Fitting a minibinder to an OmpR/PhoB-type domain

How does a small helical protein grip a surface where greasy side chains sit among charged ones? Covering nonpolar groups is generally favorable, but taking water away from a charge has a cost unless a partner replaces it. That is the problem posed by our target, an OmpR/PhoB-type domain-containing protein from Sphingomonadales.

Here is the target: MNAGATALGVPAATVQLHVADLTLDLIFRRASRAGRRVLLHPREWDVLVYFAWNRNRPITAAELRRHVWEQDHDPKTNSVAVHISRLRDAVDRDFDQPLIHTIRRGSRLNFYLFTDQPQVLEAWGNA

And here is the starting binder, 83 residues long: NALLLEKLNLFEQIIQVALKNPKYIDKSAEKLMKYQFSLIDPETGRKLYKEYKKAKEAGDEEGAKKVYRKALRKIREAKRKLQ

Predicted complex (target, then binder):
């Protein structure tokens, strides 16, 4: 019985994003993977929603700063990478199919990729 | 086109919830408002975000709802063109 959604007059399953076995409830800001609740801090939630919304294409750290942190400058801090590391631990660590991919050019970060599709990973993963 | 339609459907649903009770998704709608209108019309999106921010700073709840209603109309127009 889902009393929370009924009490608020919004069905529990009306606004969800799905990527493979990942489900994002955009009303209650809840994530689950293969039915298992994924606990996220607010910033990691925002990044995950952005990844799912913009899946299957390259996403740079600068893009994340602009749209999730709402910053237009290029700060010298590495806070995006810290949040991605935490998000990867929460979303991918215990599952066979990773969804979050870090693509490097040499030793330098090139972009992130959020995808469950092998053809997308092959197309962009060798960059 | 399928991915764009999916995004427009989800954005529409978020706005409909916000119109009924803004407290549920105000943070999420606020973050998405600025960026999701680029899926339809980037100039319109920037204009609506400015109107929204101005209403919020003035405490104008009805003005903020008007922005939500404008956004809903534009999303529905964009969906019709995809069909």
């Amino acid at each position: 019985m889902n009393a929370g959604a009924t009490a608020l007059g919004v069905p529990a399953a009306t606004v969800q994003l799905h990527v493979a076995d990942l489900t994002l409830d955009l009303i209650f800001r809840r994530a689950s993977r293969a039915g298992r609740r994924v606990l996220l801090h607010p910033r990691e939630w925002d990044v995950l929603v952005y990844f799912a919304w913009n899946r299957n294409r390259p996403i740079t750290a600068a893009e994340l700063r602009r749209h999730v942190w709402e910053q237009d400058h290029d700060p010298k801090t590495n806070s995006v990478a810290v949040h991605i590391s935490r998000l990867r631990d929460a979303v991918d660590r215990d599952f066979d199919q990773p969804l979050i991919h870090t693509i490097r050019r040499g030793s330098r970060l090139n972009f992130y990729l959020f995808t469950d599709q092998p053809q997308v990973l092959e197309a962009w993963g060798n960059a | 086109n399928a991915l764009l339609l999916e995004k427009l459907n989800l954005f529409e649903q978020i706005i409909q919830v916000a119109l009924k009770n803004p407290k549920y998704i105000d943070k999420s709608a606020e973050k998405l408002m600025k960026y999701q209108f680029s899926l339809i019309d980037p100039e319109t999106g920037r204009k609506l975000y400015k109107e929204y921010k101005k209403a919020k700073e003035a405490g104008d709840e009805e003005g903020a709802k008007k922005v939500y209603r404008k956004a809903l109309r534009k999303i529905r127009e964009a969906k019709r063109k995809l069909q």

Every structure and effect is computed rather than measured, by comparing how a prediction model rates each interface. Each mutant faces the best design so far, the incumbent, and its substitutions carry forward only if it ranks better.

We begin with K20A, which ranks about the same as the start. The binder's Lys20, in the first helix, has no lasting contact with the target, and neither does alanine. Removing the long, charged side chain apparently costs the interface nothing.

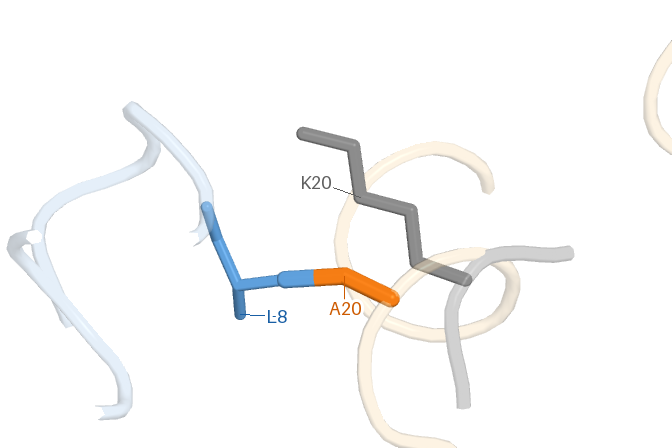
K20A near target Leu8, with the old side chain in gray, the new one in orange and target residues in blue. These views use one predicted model apiece and draw its polar contacts as dashes; the text goes by what most predictions agree on, which may be fewer bonds.

L10D, in the same helix, gives a large predicted loss. The binder's Leu10 rests against target Val15, Leu17 and Trp53, and with aspartate there the model cannot place the binder reliably. The likely reason is that a carboxylate gives up its water and gets little back from such nonpolar neighbors.

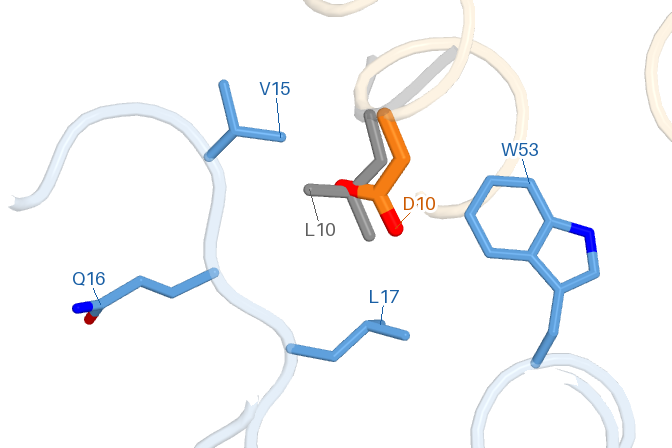
L10D overlaid on the earlier pose, with target Val15, Leu17 and Trp53.

With Y24E, predicted affinity hardly moves. Tyr24, in the binder's loop, lies against target Leu8 and Val10 and hydrogen-bonds to the Leu8 backbone, while glutamate only grazes target Ile27. Those tyrosine contacts look substantial, yet they seem dispensable.

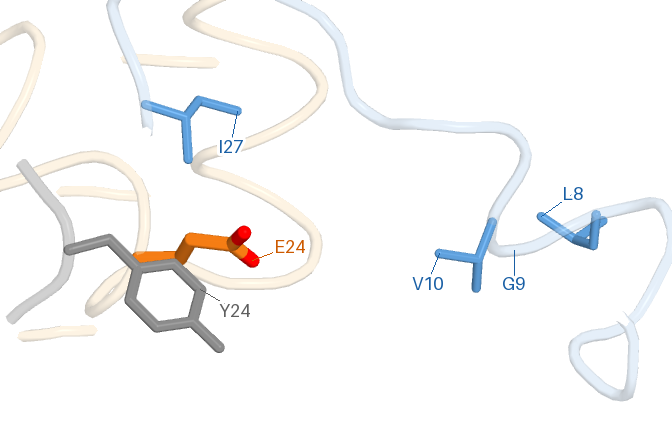
Y24E with target Leu8, Val10 and Ile27.

Next comes E6F, and it ranks worse. Glu6, in the binder's first helix, forms a salt bridge with target Arg55. Phenylalanine cannot pair with that charge, and the mutant's placement becomes uncertain, which suggests that the bridge helps to position the helix.

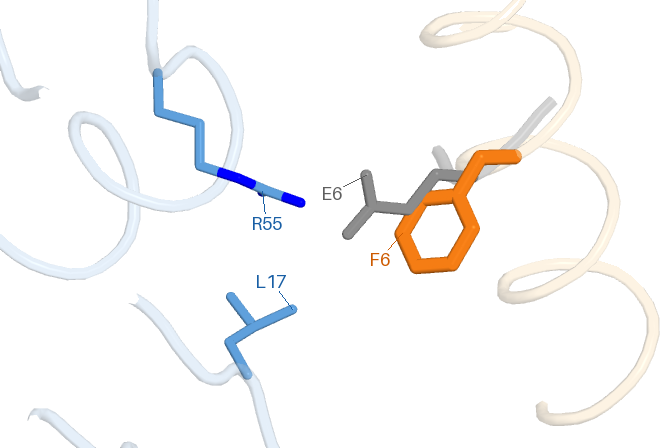
E6F with target Leu17 and Arg55.

S28G brings a predicted gain and becomes the incumbent. The binder's loop gives up the hydrogen bond from Ser28 to target Arg29, which glycine only brushes. Elsewhere, though, binder Leu32 now meets target Leu26, and binder Tyr35 meets target Tyr50. Perhaps a smaller, more flexible residue lets the second helix settle onto the surface.

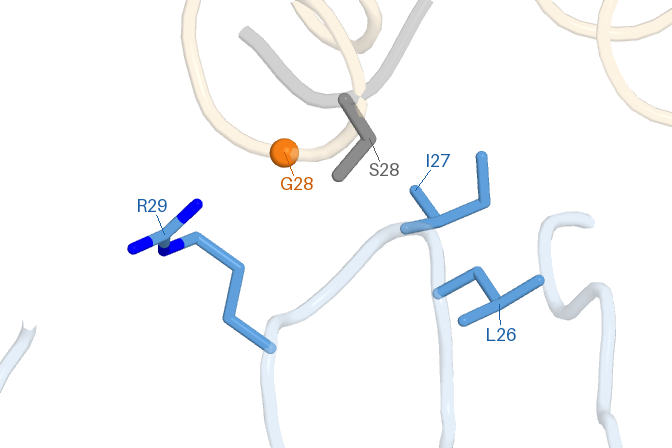
S28G with target Leu26, Ile27 and Arg29, the old binder overlaid on the new pose.

One position along, A29R decreases predicted affinity. The binder's Ala29 makes only glancing contact with target Leu26, and the arginine mutant has no dependable pose. A long, charged side chain may be hard to accommodate there.

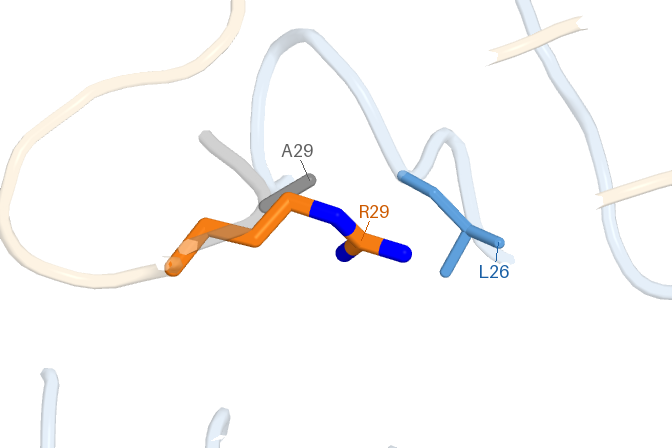
A29R overlaid on the earlier pose, beside target Leu26.

L3A leaves the ranking essentially unchanged. Leu3, near the start of the binder's first helix, just skims target Arg55, and alanine loses even that. The position appears to be peripheral.

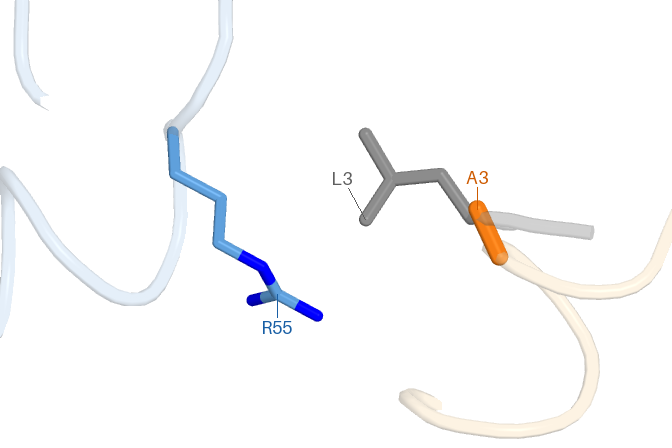
L3A beside target Arg55.

In the second helix, Y35I comes out about level with the incumbent. The binder's Tyr35 touches target Tyr50 and His67 and hydrogen-bonds to the His67 backbone. Isoleucine keeps only the Tyr50 contact, while binder Lys7 picks up a hydrogen bond to target Asn54, so losses and gains may cancel.

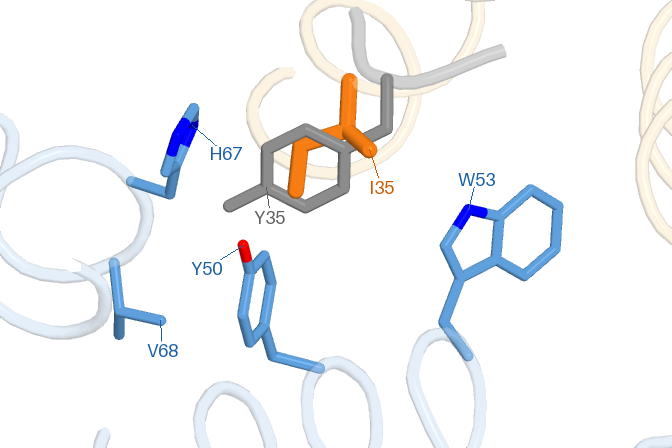
Y35I with target Tyr50, Trp53 and His67.

At the same position, Y35L produces a large predicted gain and is carried forward. Leucine also lets go of target His67, but it lies against both Tyr50 and Trp53. Meanwhile binder Lys31 reaches target Val68, losing both its salt bridge to Asp46 and an unfavorable approach to the positive Arg43. Leucine and isoleucine are isomers, so shape probably separates them: branching farther from the backbone suits a helix and may help leucine reach the tryptophan.

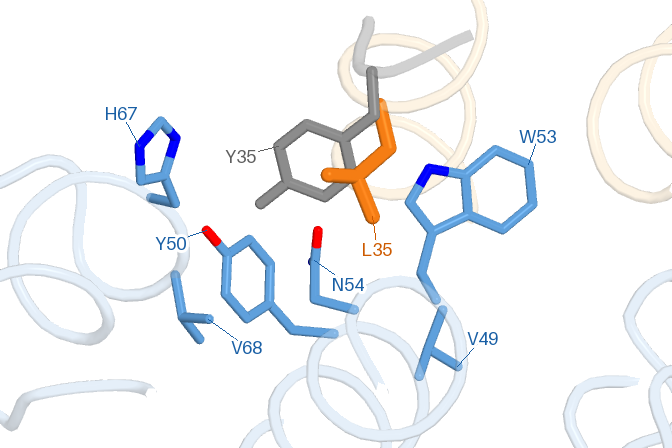
Y35L with target Tyr50, Trp53, His67 and Val68.

K7Q ranks worse than this incumbent. The binder's Lys7 leans on target Trp53 and hydrogen-bonds to its backbone, and glutamine does both as well. A positive charge is gone, but the contacts themselves do not explain the loss.

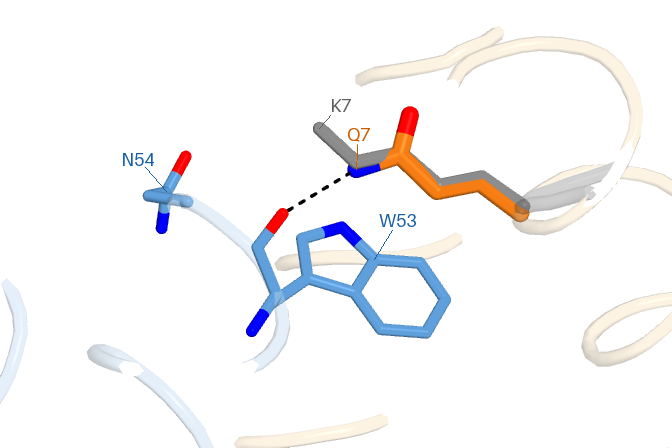
K7Q with target Trp53 and Asn54.

With I25V, predicted affinity decreases sharply. Ile25, in the binder's loop, only brushes target Ile27, and valine makes no stable contact. However, binder Asp26 loses its salt bridge to target Arg29, and binder Lys31 again pairs with target Asp46, close to the like charge of Arg43. Ile25 may support the shape of the loop, so that removing a single carbon disturbs its neighbors.

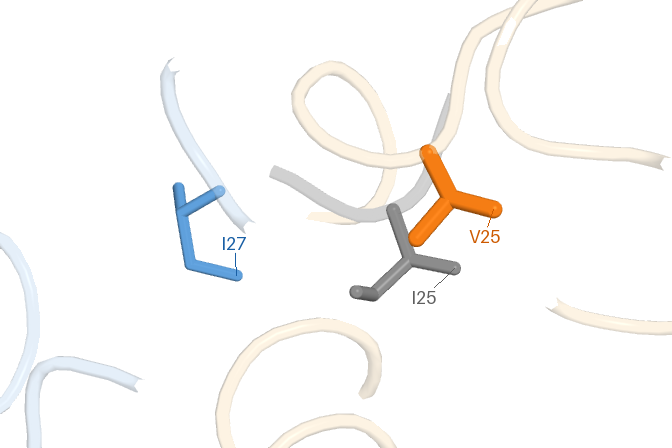
I25V beside target Ile27.

N21Y makes no real difference to the ranking. Asn21, in the binder's loop, has no regular partner, whereas tyrosine lies along target Gly9, Val10 and Pro11, and binder Tyr24 gains contacts there too. As with Y24E, touching this stretch of the target seems to count for little.

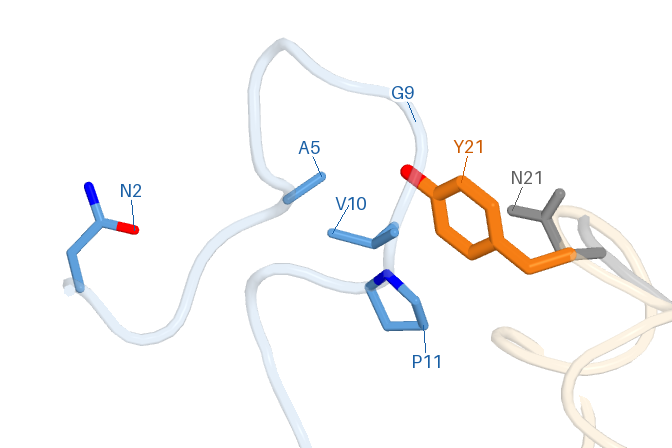
N21Y with target Gly9, Val10 and Pro11.

Now G28A, K31T and L39M arrive together, and the result is a large predicted loss. The binder shifts, with Ala28 grazing target Ile27. Thr31 trades the lysine's contacts with target Asp46, Val68 and Glu70 for packing and a backbone hydrogen bond at Leu26, and Met39 loses the leucine's contact with target Trp53. Binder Phe11 and Lys34 find new partners, but Asp26 loses its bridge to target Arg29, and Leu32 leaves target Leu26 and Trp53. We cannot pin the loss on any one substitution.

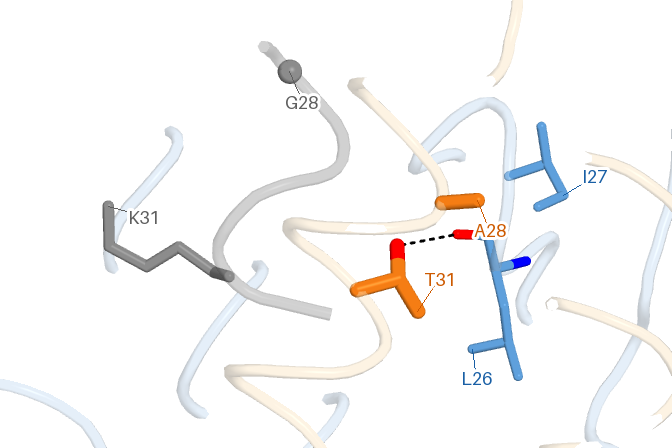
K31T and G28A with target Leu26 and Ile27, the old binder overlaid on the new pose.

The combination of K7T, V17L and K23Y ranks far worse. In the incumbent, Lys7 holds target Trp53, Val17 sits against target Ala13 and Ile27, and Lys23 scarcely reaches target Met1. The mutant has no convincing placement. Threonine may be too short, or leucine too bulky, but the effects cannot be separated.

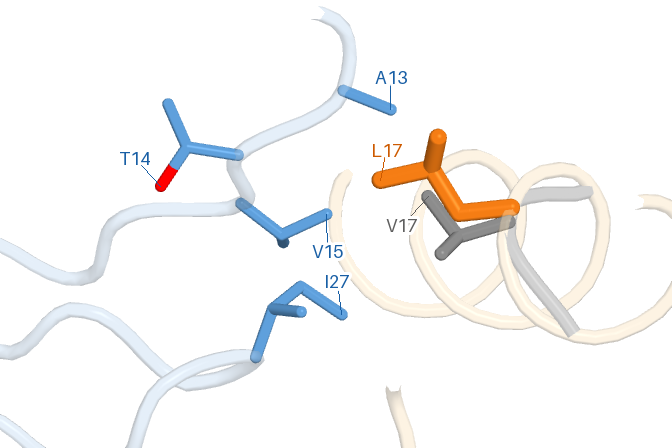
V17L overlaid on the earlier pose, with target Ala13, Val15 and Ile27.

For L10Y with V17T and K34L, predicted affinity decreases steeply, and the pose is again unresolved. Tyrosine brings a larger ring to where binder Leu10 meets target Leu17, Leu26 and Trp53. Threonine adds a hydroxyl to a nonpolar contact, and K34L removes a salt bridge to target Glu70. Any of these could contribute.

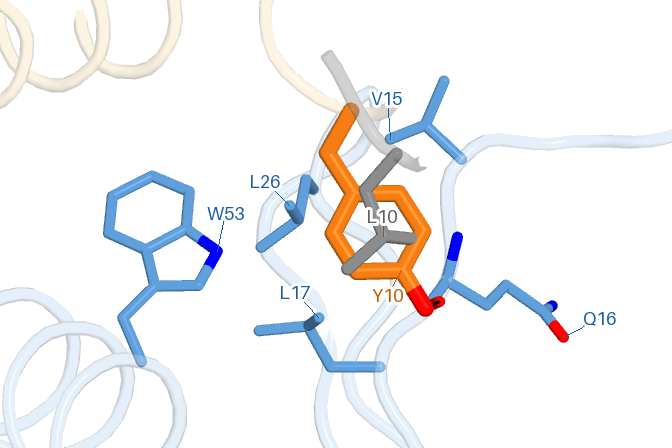
L10Y with target Leu17, Leu26 and Trp53.

L10I, Y24L and L39S together increase predicted affinity, and all three pass into the incumbent. Binder Ile10 keeps target Leu17 and Trp53 but not Leu26, and Leu24 covers target Ile27 and Phe28, as the tyrosine does by this stage. Ser39 retains only a faint contact with target Trp53. Binder Leu32 leaves that tryptophan, while the backbone of Leu35 gains a hydrogen bond to it. A better fit around Trp53 is plausible, but the credit belongs to the set.

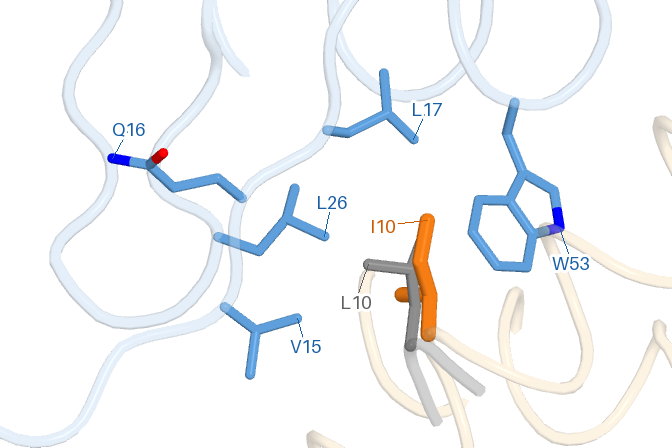
L10I with target Leu17, Leu26 and Trp53.

Combining K7Q, K31G and L32Y gives a large predicted loss. Binder Gln7 preserves the contacts with target Trp53, and Tyr32 keeps target Leu26 while adding a hydrogen bond to its backbone and a contact with Val49. But Gly31 abandons target Asp46, Val68 and Glu70, and the binder's Asp26 salt bridge and Leu35 hydrogen bond disappear. K7Q is already unfavorable alone, and glycine may also loosen the second helix.

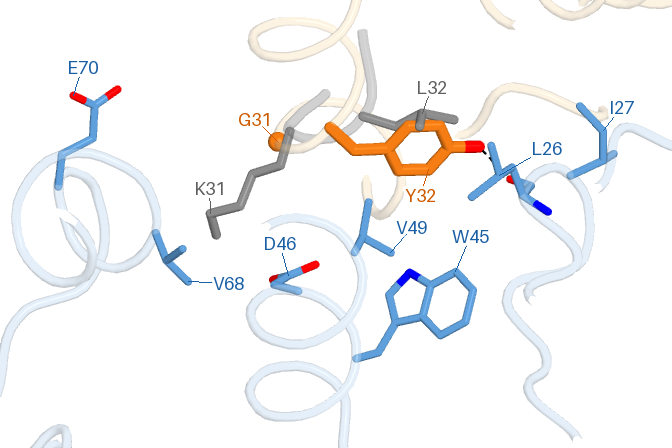
L32Y and K31G with target Leu26, Asp46, Val49, Val68 and Glu70.

Back in the first helix, I14F ranks about even. The binder's Ile14 rests on target Val15, while phenylalanine reaches Leu26 and Ile27 instead. This looks like an equal exchange of nonpolar contacts.

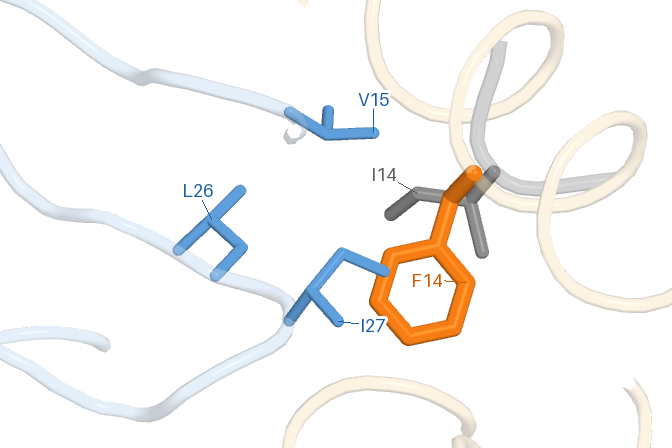
I14F with target Val15, Leu26 and Ile27.

With I14M, K31L and Q36M, predicted affinity holds roughly steady. Binder Met14 keeps target Val15 and adds Ile27, Leu31 keeps target Asp46 but drops Val68 and Glu70, and Met36 lies on target Trp53 as glutamine does. Binder Leu32 also gains target Val49 and Trp53. The greasier surface brings no net benefit, possibly because opposing effects balance.

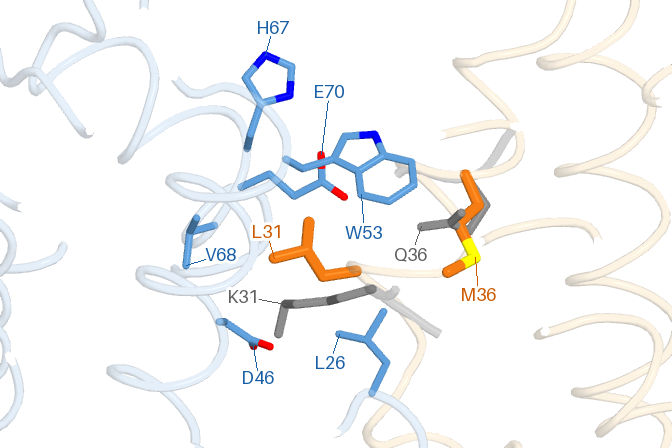
K31L and Q36M with target Asp46, Trp53, Val68 and Glu70.

The best design overall therefore carries S28G, Y35L, L10I, Y24L and L39S. It ranks far better than the start, and its interface is predicted with confidence.

Here is its sequence: NALLLEKLNIFEQIIQVALKNPKLIDKGAEKLMKLQFSSIDPETGRKLYKEYKKAKEAGDEEGAKKVYRKALRKIREAKRKLQ

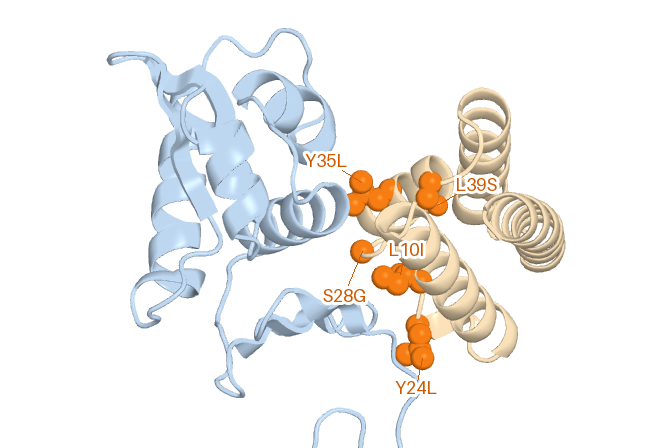
The final complex, with the target in pale blue, the binder in pale orange and the side chains changed from the start as orange spheres.

So what does this target want from a binder? The predictions favor well-fitted packing around its Trp53, supplied by binder Lys7, Ile10, Leu35 and Gln36. They prefer leucine to isoleucine or tyrosine at binder position 35, lysine to glutamine at 7, and a branched aliphatic side chain at 10. Nonpolar residues at binder positions 14, 17 and 24 cover target Val15, Ile27 and Phe28, with room for variation at 14 and 24.

Around that center, the predictions favor acidic partners for the target's arginines, Glu6 for Arg55 and Asp26 for Arg29, along with a binder loop that keeps Ile25 and Gly28. They argue against aspartate at binder position 10, phenylalanine at 6, valine at 25 and arginine at 29. Shortening Lys31 also looks risky, though that evidence comes only from combined substitutions. Added contacts alone earn little in these models, which appear to reward side-chain shape and well-placed charges.